# A nanobody interface on a carboxymuconolactone decarboxylase-like protein

The target is a bacterial protein with a carboxymuconolactone decarboxylase-like domain.

Target sequence: MTESKKSGVDVRRQVMGDAFVDRALGNATEFTQPLQDFVNEHAWGGVWNREGLPLKTRSLITLAALTALKCPQELKGHVRGALNNGCTVDEIREALLHCAVYAGVPAAIDAFRAAQEVIDSYEKS

The binder is a 115-residue nanobody, starting from this sequence: QVQLQESGGGLVQPGGSLRLSCAASGSVSGIKLMGWYRQPPGKQREWVATITSNGIINYADSVKGRFAISRDNAKNTVYLQMNDLKPEDTAVYYCNAFTRDTDSWGQGTQVTVSS

A model of the two together, with the target as the first chain:
């Protein structure tokens, strides 16, 4: 079979960028390595690799989930991933604003703050 | 600062093999990950393989099963064994090393797969 499912690491590099993945894998320790293995296999190889949604749509869903969970460090990485996948700044704004209604204004404020940092630096890459 | 020097490139026929080497020098004690990228003619540089300081190896799908990365810690050298080479493997191959938040790059070695 030819166009089979990409491996998790390939999808992760496509979405998050080679530099991001090099940092994640290079900085992994013996203690944290099983989490990197799990993420590569199950998140990237199990869900992101599915054809049912475009990658940009998966990025917006991920931003919403991370906003609701109040995970701004992970949110920053995925804002970059969303931009890599072709999401516009306007689309990211609308997704985060939507979260203010359903996840609460304080969570959305933190998400906007984190997203602004990435957007400001993105044109440098 | 880390300096990287690739070697081992050349001209090979389809189905053939080559072994690339990358020797690291300078501030090598901080290297956490080394790897290989390649830039095919007219295309952007693409990831090929990485090996971490604790021995975790990953390959791009396009080379899995045909390429093997290895490392000699005593020599601070990584190798890329390339088997069953195809014309699409033609590229300049770059070694890289990641140290904390910074990547260092070699100058590249040409691999040409042509009949």

The site lies near the target's N-terminus. It includes helical residues from V9 to N40, among them R13, D22, R23, L25, G26, N27 and Q33, and the loops K5–S7 and A28–E30. Numbering is sequential along each chain and follows no antibody scheme.

All structures and outcomes here come from modelling, so they are plausible predictions that no experiment has checked. Each candidate changes the nanobody and is compared with the incumbent, the best design up to that point.

## CDR3 and the tip of CDR2

F98Y and D103T, made together in CDR3, are predicted to improve binding. Y98 keeps the phenylalanine's contact with target R23 and also packs against and hydrogen-bonds to target N27. T103 has no steady partner, but it removes a negative charge near target D22, which may relieve repulsion. The binder's K32 and N96 gain hydrogen bonds to target N27 and D22, respectively. This candidate cannot separate the two changes, and both pass into the new incumbent.

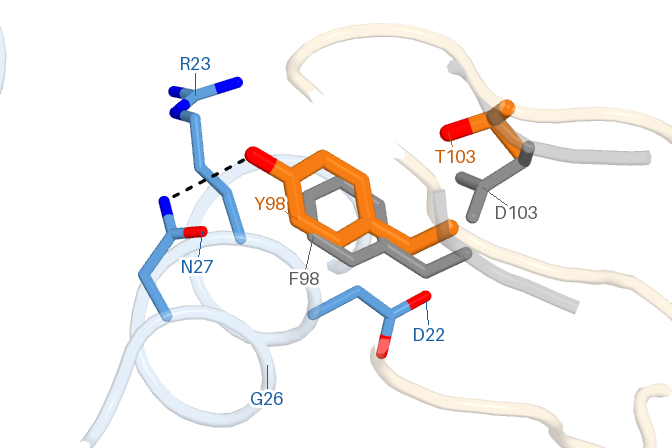
F98Y and D103T near target D22, R23, G26 and N27, with old side chains in gray, new ones in orange and target residues in blue. Each close-up shows one of several predicted models, with close polar atoms joined by dashes; a bond that most other predictions lack is treated as absent in the text.

With N54L in CDR2, the modelled interface improves. The asparagine only grazes target A28 and Q33, whereas leucine rests against target T29 and E30. A nonpolar side chain probably makes better use of the carbon atoms exposed on this loop. L54 is carried forward.

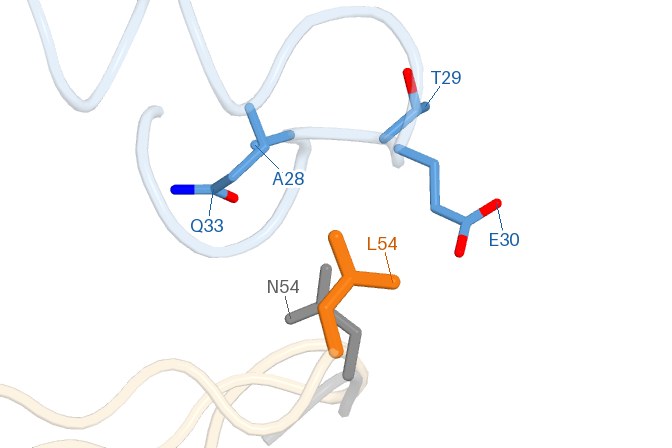
N54L beside target A28, T29, E30 and Q33.

## CDR1 and CDR2 around target L25

L33N in CDR1 is expected to hurt. Leucine lies across target D22, L25 and G26. Asparagine still touches G26 and hydrogen-bonds to the D22 backbone, but leaves L25. The binder's K32 and N96 also lose their hydrogen bonds. New contacts, including a bond from binder T50 to target R13, apparently do not compensate.

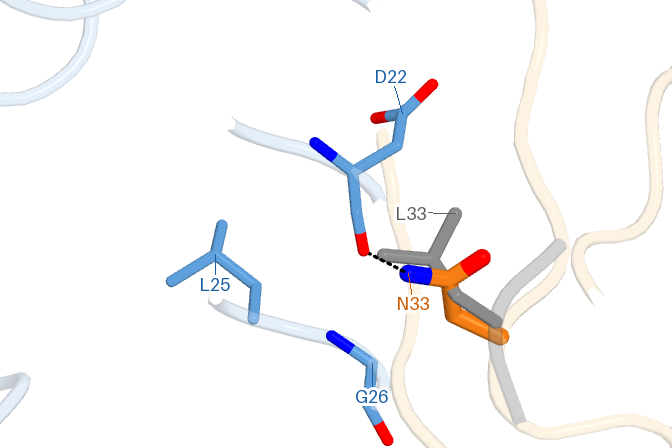
L33N with target D22, L25 and G26.

T52I in CDR2 gives a far poorer predicted binder. Both residues pack against target L25, and the only contact lost is between binder N58 and target V9. That hardly explains so large a drop, although the position may need threonine's small size or its hydroxyl.

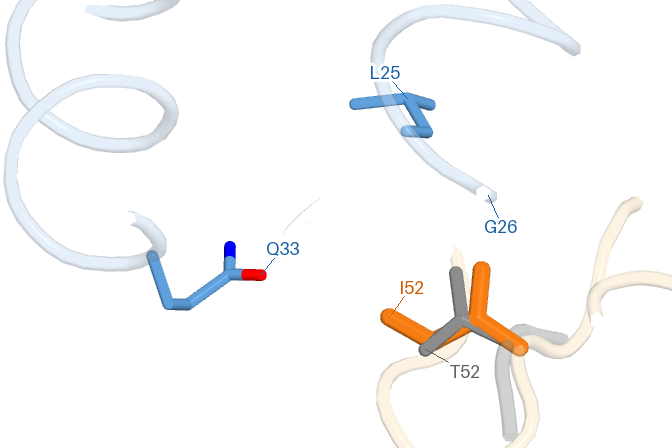
T52I with target L25, G26 and Q33.

L33F is predicted to impair binding severely. Leucine's fit against target D22, L25 and G26 gives way to a complex that cannot be placed with confidence. The rigid ring may be too bulky here, so hydrophobicity alone seems insufficient.

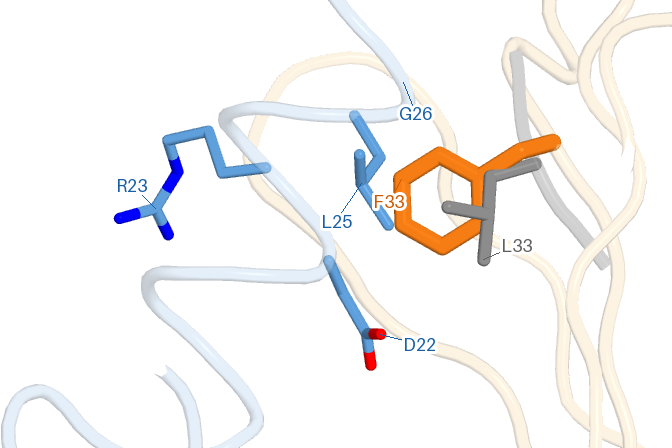
L33F with target D22, R23, L25 and G26.

## CDR loops along target D22–Q33

After D101N in CDR3, predicted binding is essentially unchanged. The aspartate only brushes target R23 and the asparagine has no lasting contact, suggesting that this charge contributes little. The incumbent keeps D101.

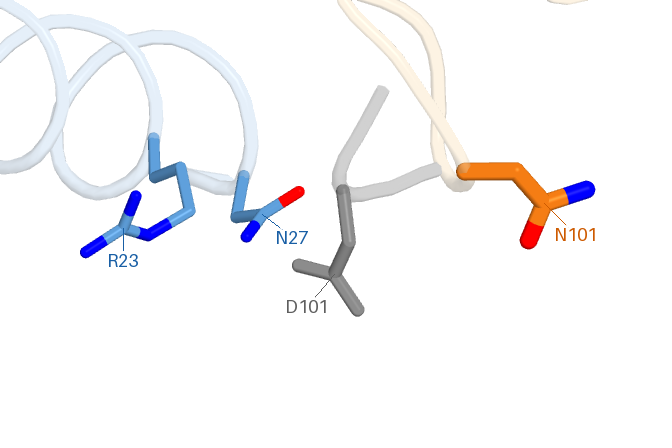
D101N near target R23 and N27.

When K32L and L33I are combined in CDR1, the modelled interface deteriorates. L32 still touches target G26 but cannot make lysine's hydrogen bond to N27. I33, branched closer to the backbone than leucine, keeps target D22 and G26 but loses L25. The binder's N96 bond to D22 and Y98 packing against N27 also disappear. Either change could be responsible.

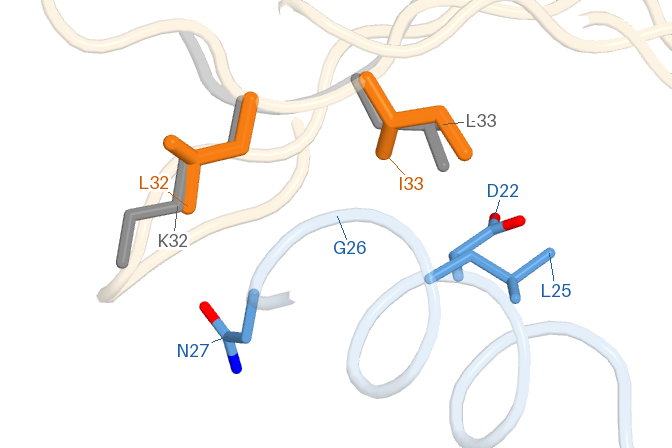
K32L and L33I with target D22, L25, G26 and N27.

Pairing L33R with L54A sharply reduces predicted binding. The two leucines cover target D22, L25 and G26 and the T29–E30 loop; their replacements yield no reliable binding geometry. A long charged side chain at 33 and a very short one at 54 could each disrupt packing.

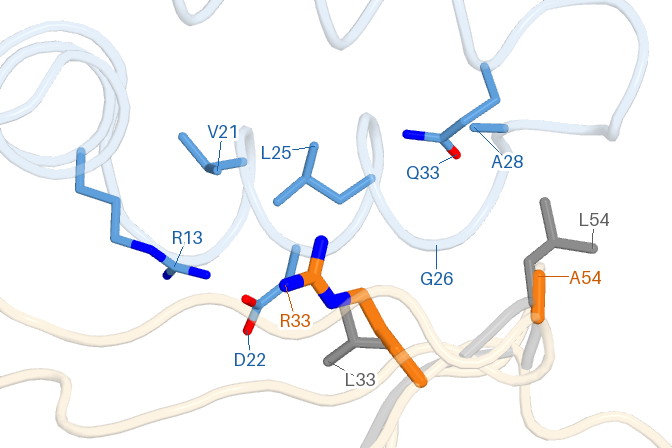
L33R and L54A, laid onto the earlier design's pose, with target R13, V21, D22, L25, G26, A28 and Q33.

I56L in CDR2 with Y98W in CDR3 makes a poorer predicted binder. Position 56 stays against target Q33. Tryptophan keeps target R23 but exchanges N27 for G26, and the hydrogen bonds from binder K32 and N96 are lost. The larger ring may disturb its neighbours, though I56L cannot be ruled out.

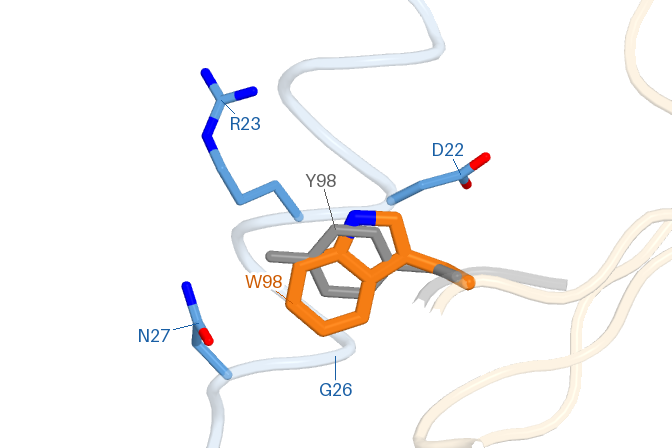
Y98W with target D22, R23, G26 and N27.

T52P is expected to hurt badly. Proline scarcely reaches target L25, against which threonine packs. Binder I56 loses target Q33 and K32 loses its bond to target N27, despite gains at binder T50 and Y98. Proline's constrained backbone may reshape CDR2.

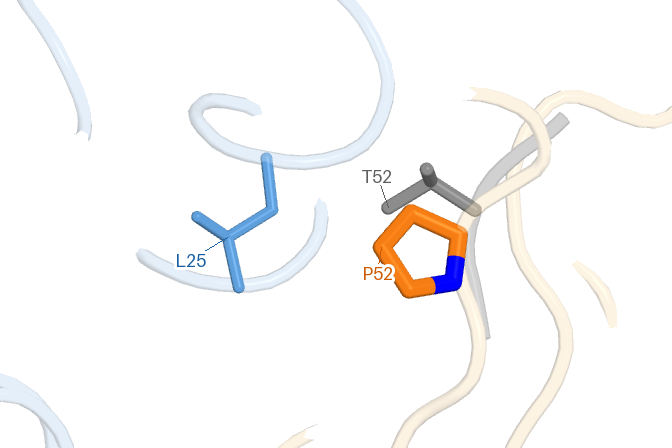
T52P beside target L25.

Y98F leaves predicted binding about the same. Phenylalanine lacks the hydrogen bond to target N27 but packs against R23, G26 and N27, while the backbone of binder R100 bonds to N27. The hydroxyl thus looks dispensable, which suggests that D103T supplied much of the earlier gain. Y98 stays in the incumbent.

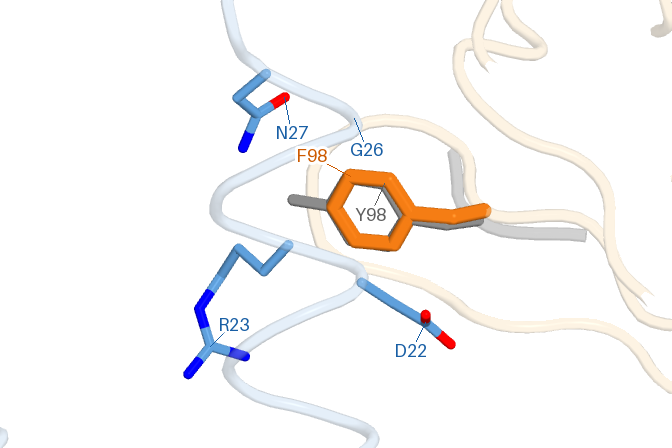
Y98F with target D22, R23, G26 and N27.

L54I together with Y98I makes little difference to predicted binding. I54 keeps target T29 but not E30. I98 packs against target D22 and R23 and gives up N27, as does binder K32. New bonds from the backbones of binder T99 and R100 to target R23 may offset these losses. Neither change is kept.

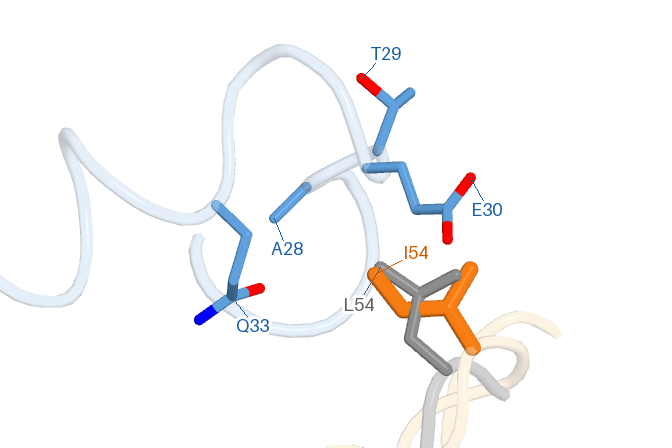
L54I with target A28, T29, E30 and Q33.

## CDR2 toward target V9 and Q33

N58Y in CDR2 produces a better predicted binder. Asparagine touches only target V9. Tyrosine spans V9 and L25 and hydrogen-bonds to target Q33, while binder T50 gains a bond to target R13. A ring with a polar tip seems well matched to a hydrophobic patch with a polar edge. This candidate becomes the incumbent.

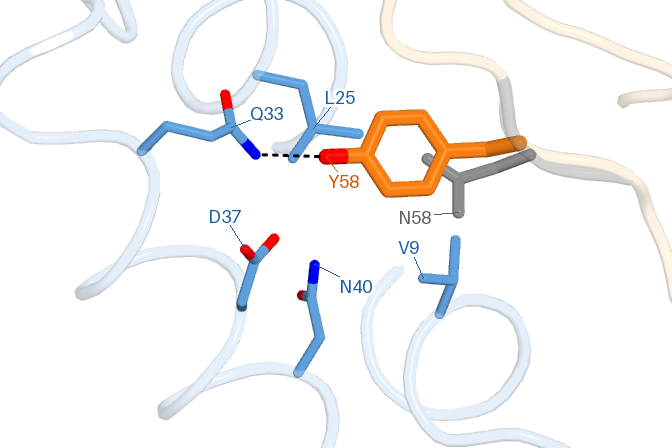
N58Y with target V9, L25, Q33, D37 and N40.

Predicted binding holds steady with I56V. Valine packs against target Q33 as isoleucine does, so the extra carbon appears unimportant. I56 is retained.

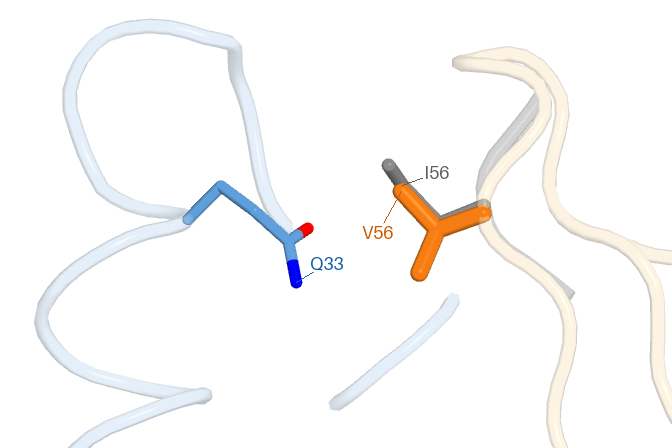
I56V beside target Q33.

L54V with Y58R is predicted to impair binding greatly. The shorter V54 no longer holds target T29. R58 keeps target V9 and forms a salt bridge with D37, but loses L25 and the bond to Q33; binder T50 also loses target R13. The salt bridge apparently cannot repay these losses, whose separate costs are unknown.

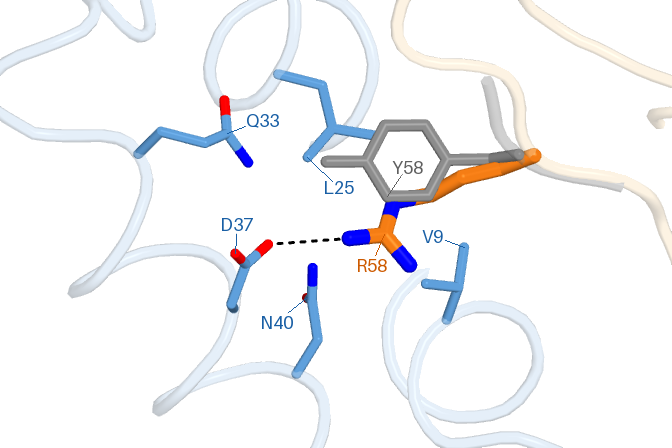
Y58R with target V9, L25, Q33, D37 and N40.

## The periphery and the centre of the interface

T102G in CDR3 has no appreciable effect on predicted binding. Neither residue steadily contacts the target, and the bond from binder N96 to target D22 is lost at no evident cost. The change is set aside.

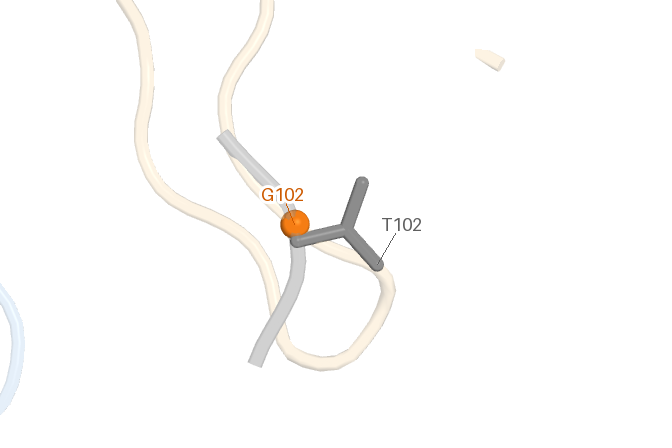
T102G, with no target residue close enough to draw.

Under T52Y and D101W, the modelled interface deteriorates markedly. Y52 still meets target L25, and position 101 remains out of contact. However, the nanobody shifts, its L33 losing target L25 and G26 and its K32 losing the bond to target N27. Crowding at 52 would fit the other replacements of threonine, though W101 may contribute.

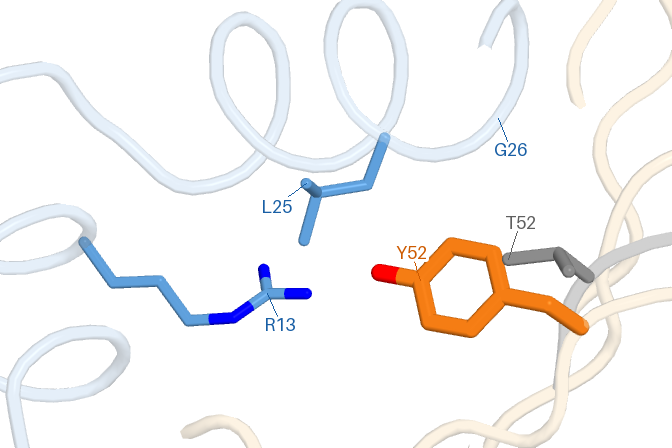
T52Y with target R13, L25 and G26.

For M34E in CDR1, predicted binding is much as before. Neither side chain engages the target steadily, and losing the bond from binder N96 to target D22 again matters little. The incumbent keeps M34.

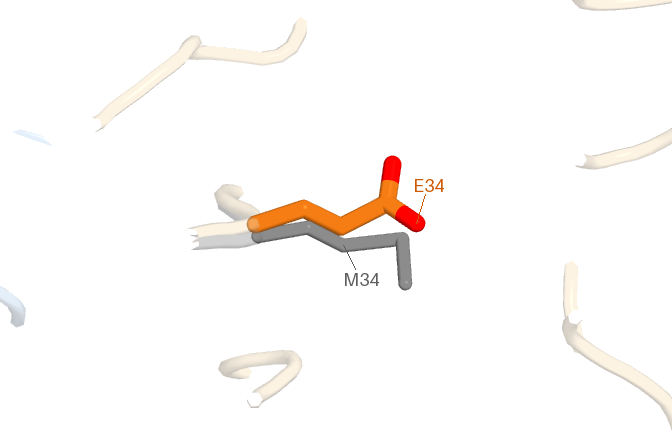
M34E, with no target residue near enough to show.

L33D is expected to hurt a great deal. Aspartate abandons leucine's contacts with target D22, L25 and G26. It hydrogen-bonds to the backbone of target A19 but sits near the like-charged D18, and binder Y98 stops packing against target N27. Lost hydrophobic contact and repulsion probably both contribute.

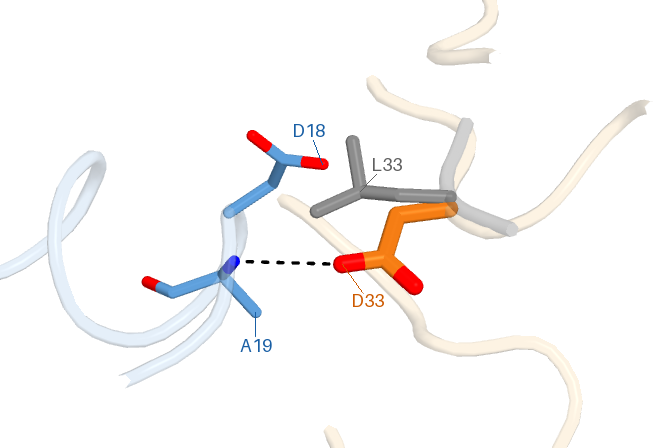
L33D with target D18 and A19, the old binder laid onto the new pose.

## What the target wants from a binder

The best design carries N54L, N58Y, F98Y and D103T. It is a far better predicted binder than the starting nanobody, and its interface is modelled with confidence.

Final sequence: QVQLQESGGGLVQPGGSLRLSCAASGSVSGIKLMGWYRQPPGKQREWVATITSLGIIYYADSVKGRFAISRDNAKNTVYLQMNDLKPEDTAVYYCNAYTRDTTSWGQGTQVTVSS

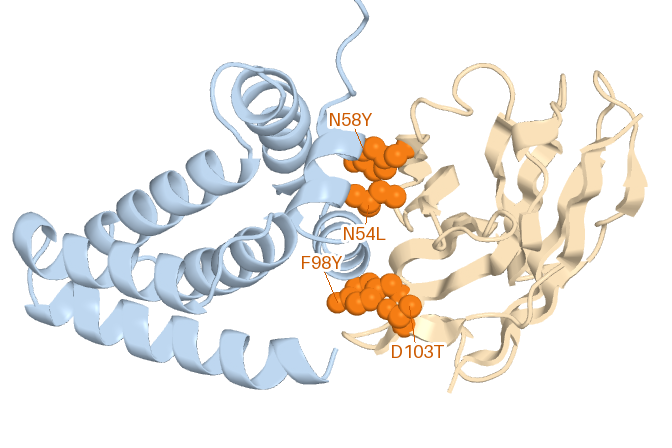
The whole final complex, with the target in pale blue, the binder in pale orange and side chains that differ from the start as orange spheres.

The predictions favor close packing around target L25, supplied by leucine at binder position 33, threonine at 52 and tyrosine at 58, which also reaches target V9 and Q33. Binder 54 suits a nonpolar side chain long enough to meet target T29. Position 56 accepts isoleucine or valine, and 98 accepts tyrosine or phenylalanine against target R23. A neutral residue appears preferable at 103, near target D22, while 34, 101 and 102 tolerate the single changes tried.

In the framework, binder Y37 bonds to target R13 and D22, W47 packs against V9 and R13, and D61 engages S7 and D10. These positions are never varied, so their importance is untested.

The models argue against replacing binder L33 or T52, placing negative charge near target D18 and D22, and trading packing at 54 and 58 for a salt bridge. On this surface, a new polar contact is not expected to make up for a poorer fit.